Interviewer: The target is the dUMP-forming dCTP deaminase from Leptospira.

Target sequence: MILTGKEIKKRIGSDIVIDPYSEDRLNPNSYNLRLYNELLQYTHLPLDMKKPNDAEKLVILESGLELKPGVLYLGRTVEYTETHNLVPMLEGRSSIGRLGMYVHVTAGFGDVGFKGFWTLEISVIQPLIIYPNVEICQIFYHTVEGEITEYKSGKYQGNKGIQTSMLYKDFENGKY

Starting binder: GEEDEALRARLVALAKKHGLGDDEIARILASADTPARLRFFIQLLEKNPDSARARAIVLRIVENHEERQQEEEEERQ

Backbone model:
Amino acid sequence: MILTGKEIKKRIGSDIVIDPYSEDRLNPNSYNLRLYNELLQYTHLPLDMKKPNDAEKLVILESGLELKPGVLYLGRTVEYTETHNLVPMLEGRSSIGRLGMYVHVTAGFGDVGFKGFWTLEISVIQPLIIYPNVEICQIFYHTVEGEITEYKSGKYQGNKGIQTSMLYKDFENGKY
Amino acid sequence: GEEDEALRARLVALAKKHGLGDDEIARILASADTPARLRFFIQLLEKNPDSARARAIVLRIVENHEERQQEEEEERQ
């Protein structure tokens, strides 16, 4: 079952935390999240699964930033979220997708108990000028069936910045 | 304004009801730097009758806000 926007509003402050919150961003079945004014871009190609891969910060000024095709950008949401007793999901918005901007979220199928800012994987098919604080994706919520295994709530669980890939740690820890 | 003072007083009363101490309340008030954030914290405390949960959620939000402000200050340098 997907929560309606009225139910999302009702659960703000209990099962759902969105900070900052505005009713203006509430949809019939979701809530719009905005793009924060910072991005990361990996500085050296090719990327290597076994390495941390250095990244540089880009700032999206009020005058705009041109994104280029063939480049992966990492962003984050403006909003901090917490989700309890529900599965949070992120999706793009059709108005954004119609400009050829793809917003993929590897944690888009989120865990019950996730707390933090969402890291966004952003690419464009054609050169596109973007601006800060635009509502570029939306969050919606599934109810769950069965006994919940909650995402571990460490004091640093909440992701506060844009997170680059940590896959290299699996190699360092001998998983592969 | 007078409305903001009333909202702050209400926030303090709710925070005390949930067992937050004076130092924690001062941090919440500093984090509630707009009327919208004042109302947000009030709503959060009103909707969470379990005080341990209410305290945990509020303090996580405050900590994130404090850390973000520190990062923004460092970036201006």

Designer: All structures and binding effects here are computed, not measured, and may be mistaken.

Interviewer: The first step swaps binder residues R37->A, N48->Y, N64->M and E72->D. The start has no reliable placement, so their contacts are unknown. Does this enhance binding?

Designer: No, predicted binding drops. The placement stays uncertain, so contacts offer no explanation.

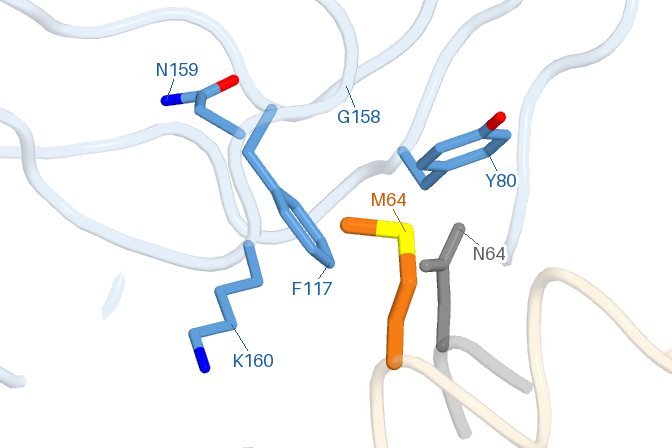
N64->M near target Y80, F117 and K160, with the old side chain gray, the new one orange and target residues blue. Each close-up shows one of several predicted models, with close polar atoms joined by dashes; some don't hold up in repeat predictions, and the text doesn't count them.

Interviewer: Back at the start, take K47->V, N48->L, I57->Y and N64->Y, again without known contacts. Is that a better binder?

Designer: No, it's predicted to be poorer. It remains unplaced, and no single swap can be blamed.

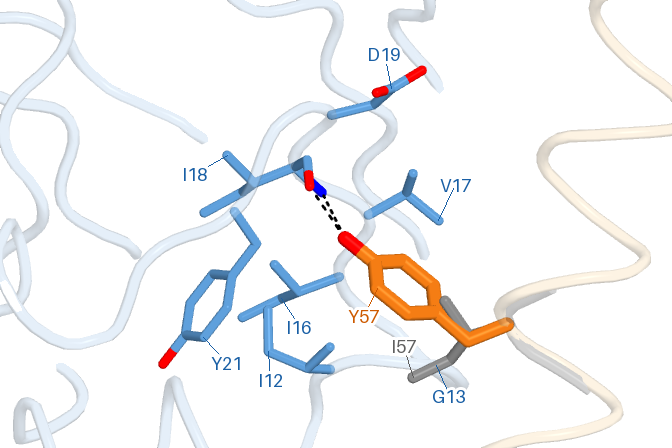
I57->Y, superimposed, near target I12, V17 and Y21.

Interviewer: If we make R37->I alone, replacing a charge with no known partner, do we lose affinity?

Designer: No, predicted affinity is about the same, still without a trustworthy pose. We keep the start.

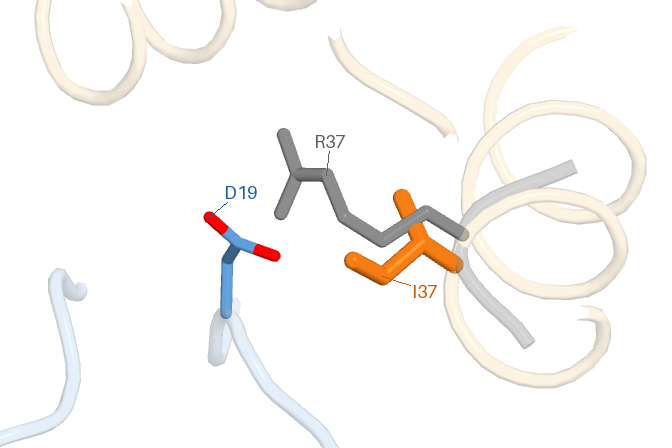
R37->I near target D19.

Interviewer: E75->R reverses a charge in helix 4, also without a known partner. Would it bind less well?

Designer: No, it's expected to bind better, and becomes the running best. A pose emerges with R75 forming a salt bridge to target E38, which the old glutamate would presumably repel.

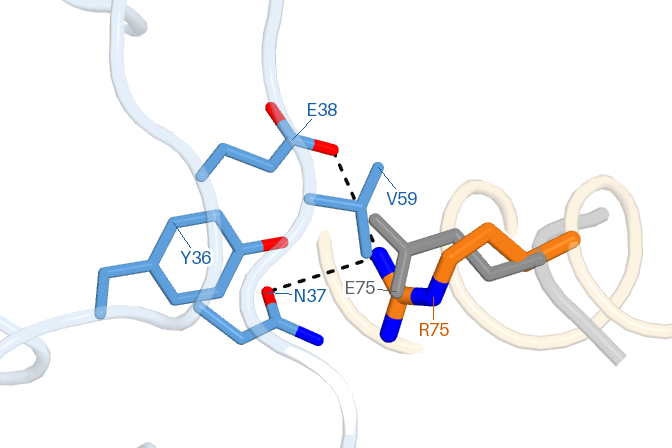
E75->R, superimposed, near target Y36, E38 and V59.

Interviewer: Next come A9->V and L44->V. Binder A9 has no steady target contact, while L44 rests on target G13. Does this retain, exceed or fall short of the running best?

Designer: It exceeds it in the prediction, so both stay. V9 makes no lasting contact, V44 still meets G13, and binder F40 gains target V17. The shorter valine may let helix 3 settle closer, though neither swap is isolated.

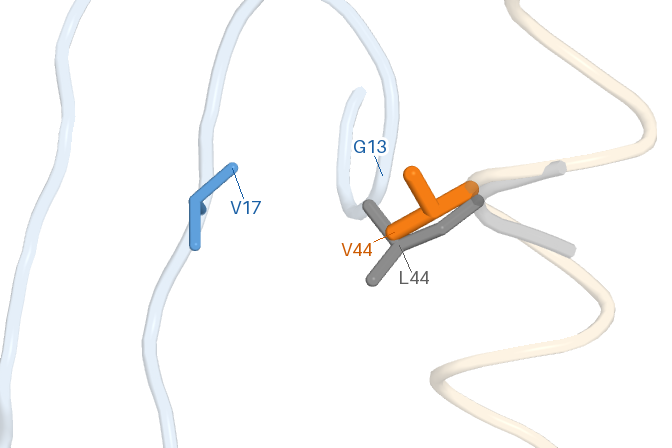
L44->V near target G13 and V17.

Interviewer: Binder I57 only grazes target V17 and E82. Is I57->A harmful or helpful?

Designer: Very harmful, apparently: the predicted pose becomes unreliable. Such light contacts hardly explain that, but isoleucine may support the binder's own fold.

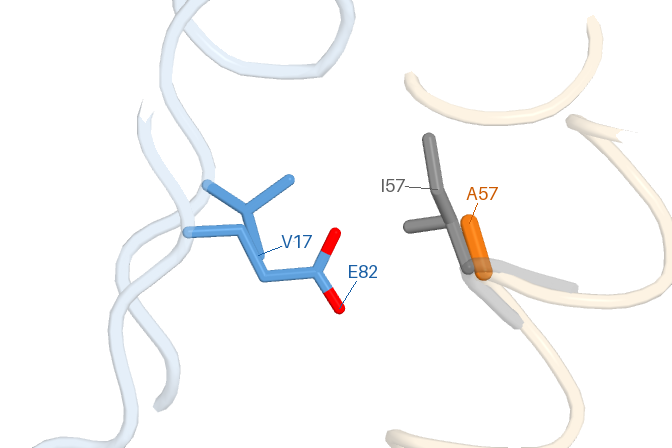
I57->A, superimposed, near target V17 and E82.

Interviewer: Binder K47 hydrogen-bonds to the backbone of target K10 and I12. Does K47->Y enhance binding?

Designer: No, predicted binding falls sharply, and no clear pose survives. Lysine's flexible, charged tip probably suits those backbone oxygens in a way a rigid ring cannot.

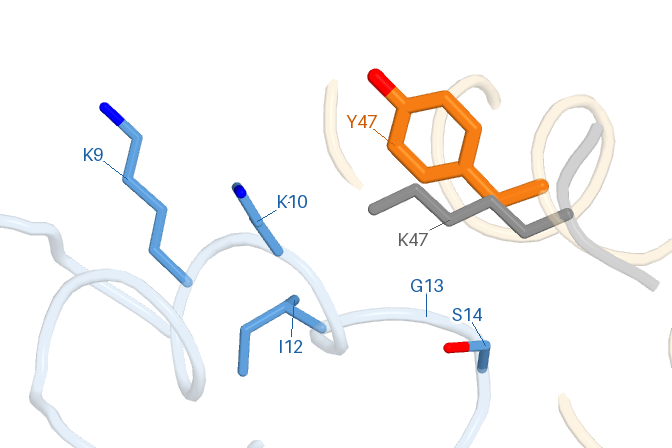
K47->Y near target K10, I12 and G13.

Interviewer: Now R37->Q, K47->P, R60->K and E67->R. Besides K47's backbone bonds, R37, R60 and E67 form salt bridges with target D19, E82 and K160, respectively. R60 also lies against the target's like-charged K115. Is this a better binder?

Designer: No, it's modelled as far poorer, with no settled placement. Proline could disrupt helix 3, glutamine removes a charge, and R67 could repel K160, but their effects can't be separated.

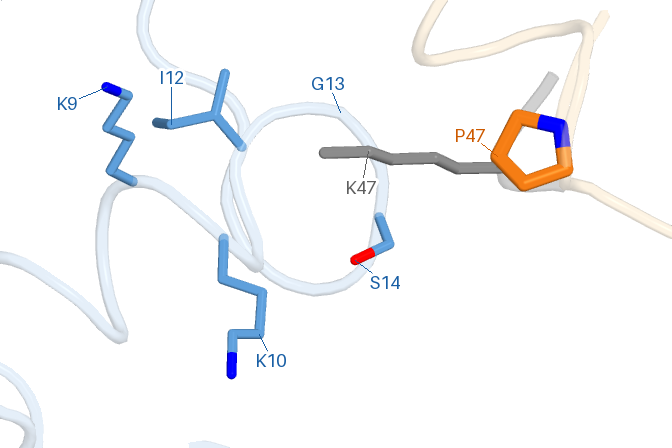
K47->P, superimposed, near target K10, I12 and G13.

Interviewer: Binder V44 sits against target G13. If we make V44->Y, do we lose affinity?

Designer: Yes, predicted affinity plunges and the pose is lost. Glycine lets a helix approach closely, so there is probably room for valine or leucine but not tyrosine.

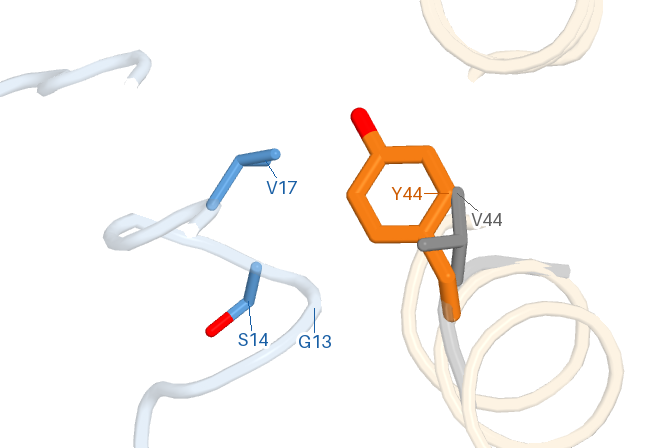
V44->Y, superimposed, near target G13, S14 and V17.

Interviewer: Consider A36->E and N64->A. Binder A36 brushes target Y21, and N64 leans on target Y80. Would this bind less well?

Designer: No, it should bind better, and both carry forward. E36 has no steady partner, but A64 meets both Y80 and F117. Binder R68 gains target D19 and F117, and binder E71 bridges to target R76. Alanine may nestle better against the rings, though the swaps share the credit.

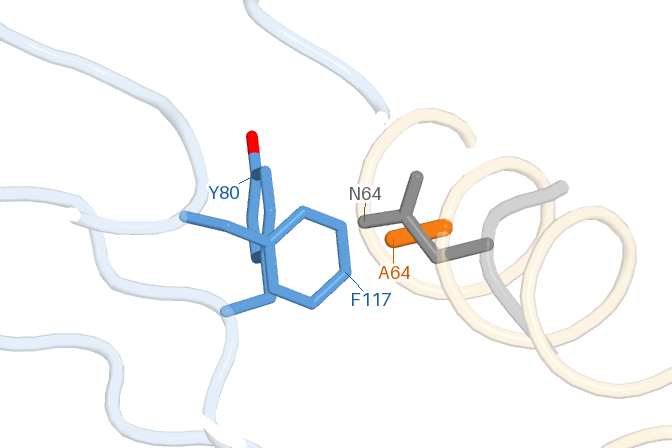
N64->A near target Y80 and F117.

Interviewer: With binder R68 bridging to target D19 and touching F117, does R68->D retain, exceed or fall short of the running best?

Designer: It's predicted to fall short, so arginine stays. D68 pairs with target R76, but binder E71 loses that partner, and binder R75 loses a hydrogen bond to target Y36. Binder F40 also shifts from target D19 to I18. The new bridge seems not to repay the losses.

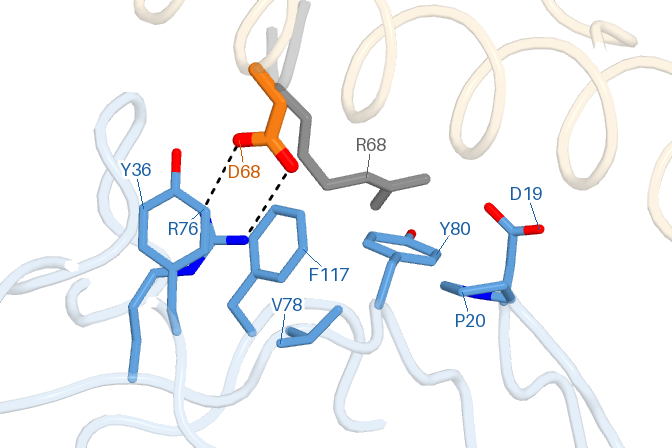
R68->D near target D19, R76 and F117.

Interviewer: Take N48->H, R53->T, I61->N and E71->M. N48 and R53 bond to the target backbone at G13 and S14, and R53 also pairs with D15. I61 covers target V17, D19 and Y80, while E71 engages target Y36 and R76. Harmful or helpful?

Designer: Strongly harmful in the prediction, leaving no dependable pose. Two salt bridges go and a hydrophobic contact turns polar; any of these could matter.

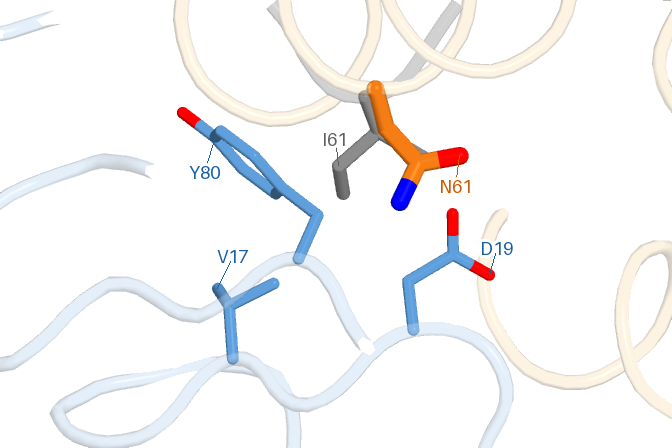
I61->N, superimposed, near target V17, D19 and Y80.

Interviewer: What about K47->R with R60->Y? K47 keeps its backbone bonds and lies along target G13 and S14, while R60 meets target E82 and K115. Is binding enhanced?

Designer: No, computed binding is greatly reduced and the placement turns uncertain. Tyrosine gives up the E82 bridge, and arginine may fit lysine's niche poorly, but either could be responsible.

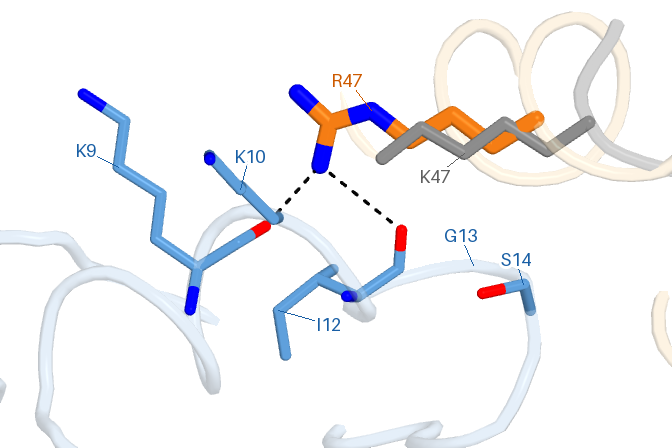
K47->R near target K10, I12 and S14.

Interviewer: Binder F41 has no steady target contact. Is the F41->R version better?

Designer: No, they're predicted to be on par, so F41 stays. R41 bridges to target D19, and binder E36, R37 and F40 gain target R25, P20 and G13, respectively. But binder K47 slips off G13 and S14, perhaps cancelling the benefit.

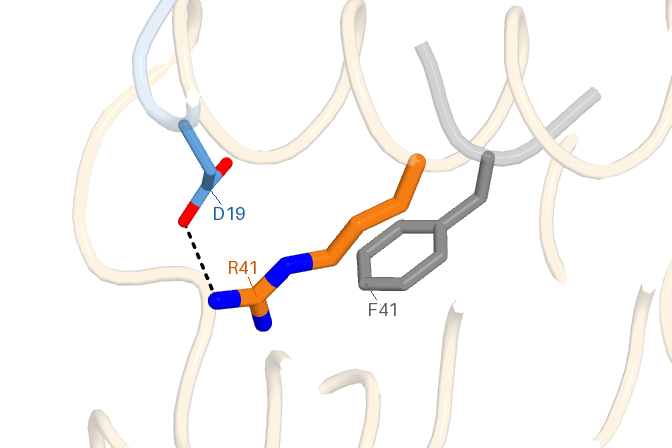
F41->R near target D19.

Interviewer: Binder F40 lies over target I12, V17 and D19. If we make F40->I, do we lose affinity?

Designer: No, we gain predicted affinity, giving a new running best. I40 meets target Y21 instead. The smaller hydrophobic side chain may seat helix 3 more comfortably, though contacts alone don't show why.

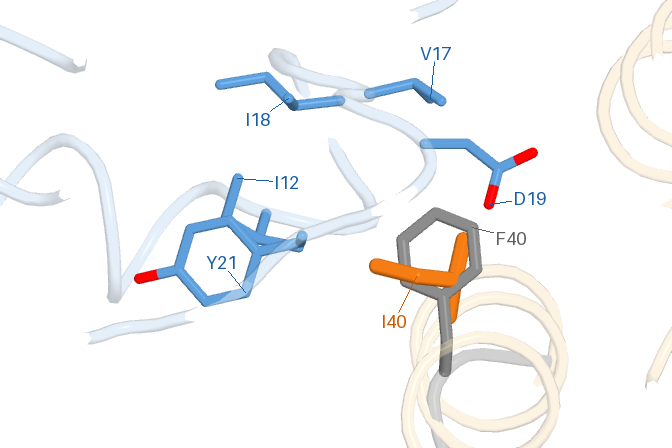
F40->I near target I12, V17, D19 and Y21.

Interviewer: Now Q43->L with R68->D. Q43 skims target I12 and G13. R68 here touches target Y36 and F117, bonds to V78's backbone and sits near the like-charged R76. Would this bind less well?

Designer: No, about as well in the model, and neither is kept. L43 makes the same faint contacts, and D68 bridges to R76. Turning repulsion into attraction may just offset arginine's lost contacts.

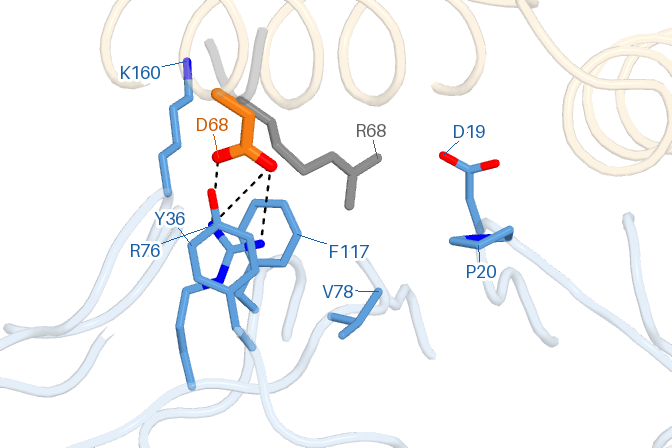
R68->D near target Y36, R76, V78 and F117.

Interviewer: With I40 in place, binder F41 still lacks a steady partner. Does F41->R retain, exceed or fall short of the running best?

Designer: It exceeds it, by prediction, and carries forward. R41 again pairs with target D19, binder E36 gains target S22 and R25, and binder R37 reaches target P20. Binder I40 leaves Y21, and R60 moves away from target K115's charge. This time K47 loses nothing, so the bridge's value probably depends on its neighbours.

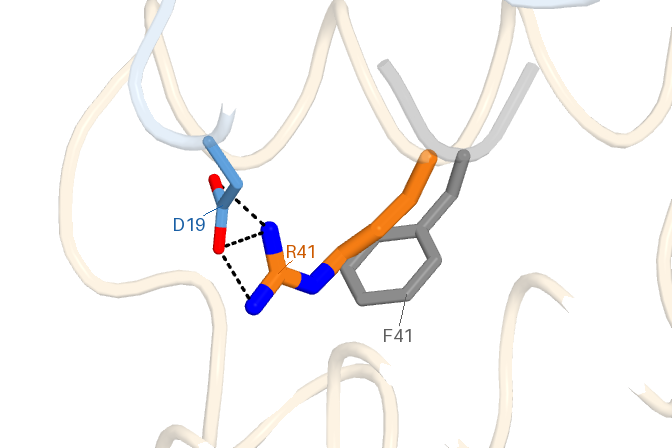
F41->R near target D19.

Interviewer: Take R39->K, I61->M, R68->D and E74->R. R39 and E74 have no steady contacts. I61 covers target V17, D19 and Y80, and R68 lies against target Y36 and the positive R76. Harmful or helpful?

Designer: Helpful, the prediction suggests, so all four stay. K39 and R74 find no lasting partners, M61 covers the same patch, and D68 touches Y36 while bridging to R76. Binder I40 regains target Y21, and binder E71 pairs with target K57. The two acids now have separate partners, which may help, but no swap earns sole credit.

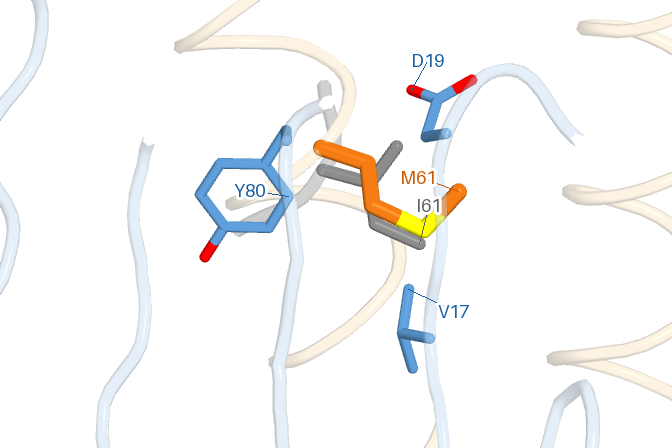
I61->M near target V17, D19 and Y80.

Interviewer: Which design is best overall?

Designer: That one, with a confident modelled interface and far better predicted binding than the start.

Final binder: GEEDEALRVRLVALAKKHGLGDDEIARILASADTPERLKIRIQVLEKNPDSARARAIVLRMVEAHEEDQQEEERRRQ

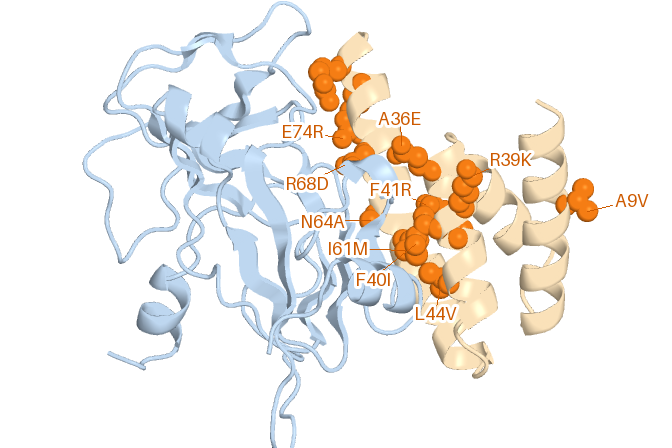
The whole final complex, with the target pale blue, the binder pale orange and side chains that differ from the start as orange spheres.

Interviewer: What does this target want from a binder?

Designer: The predictions favor two helices with compact hydrophobic contacts and matched charges. On binder helix 3, that means R37 and R41 around target D19, E36 facing target R25, I40 against target Y21, and modest V44 over target G13. Binder K47, N48 and R53 supply hydrogen bonds to the target backbone between K10 and S14.

On helix 4, they favor hydrophobic I57 and M61, the latter over target V17 and Y80, and small A64 against target Y80 and F117. Binder R60 and R75 answer target E82 and E38, while E63 and E67 flank target K160. Binder D68 and E71 pair with target R76 and K57, although D68 appears in an improvement only alongside other swaps.

The predictions argue against tyrosine at binder positions 44 or 47, alanine at 57, an acid at 75, and adding a salt bridge at the expense of established contacts.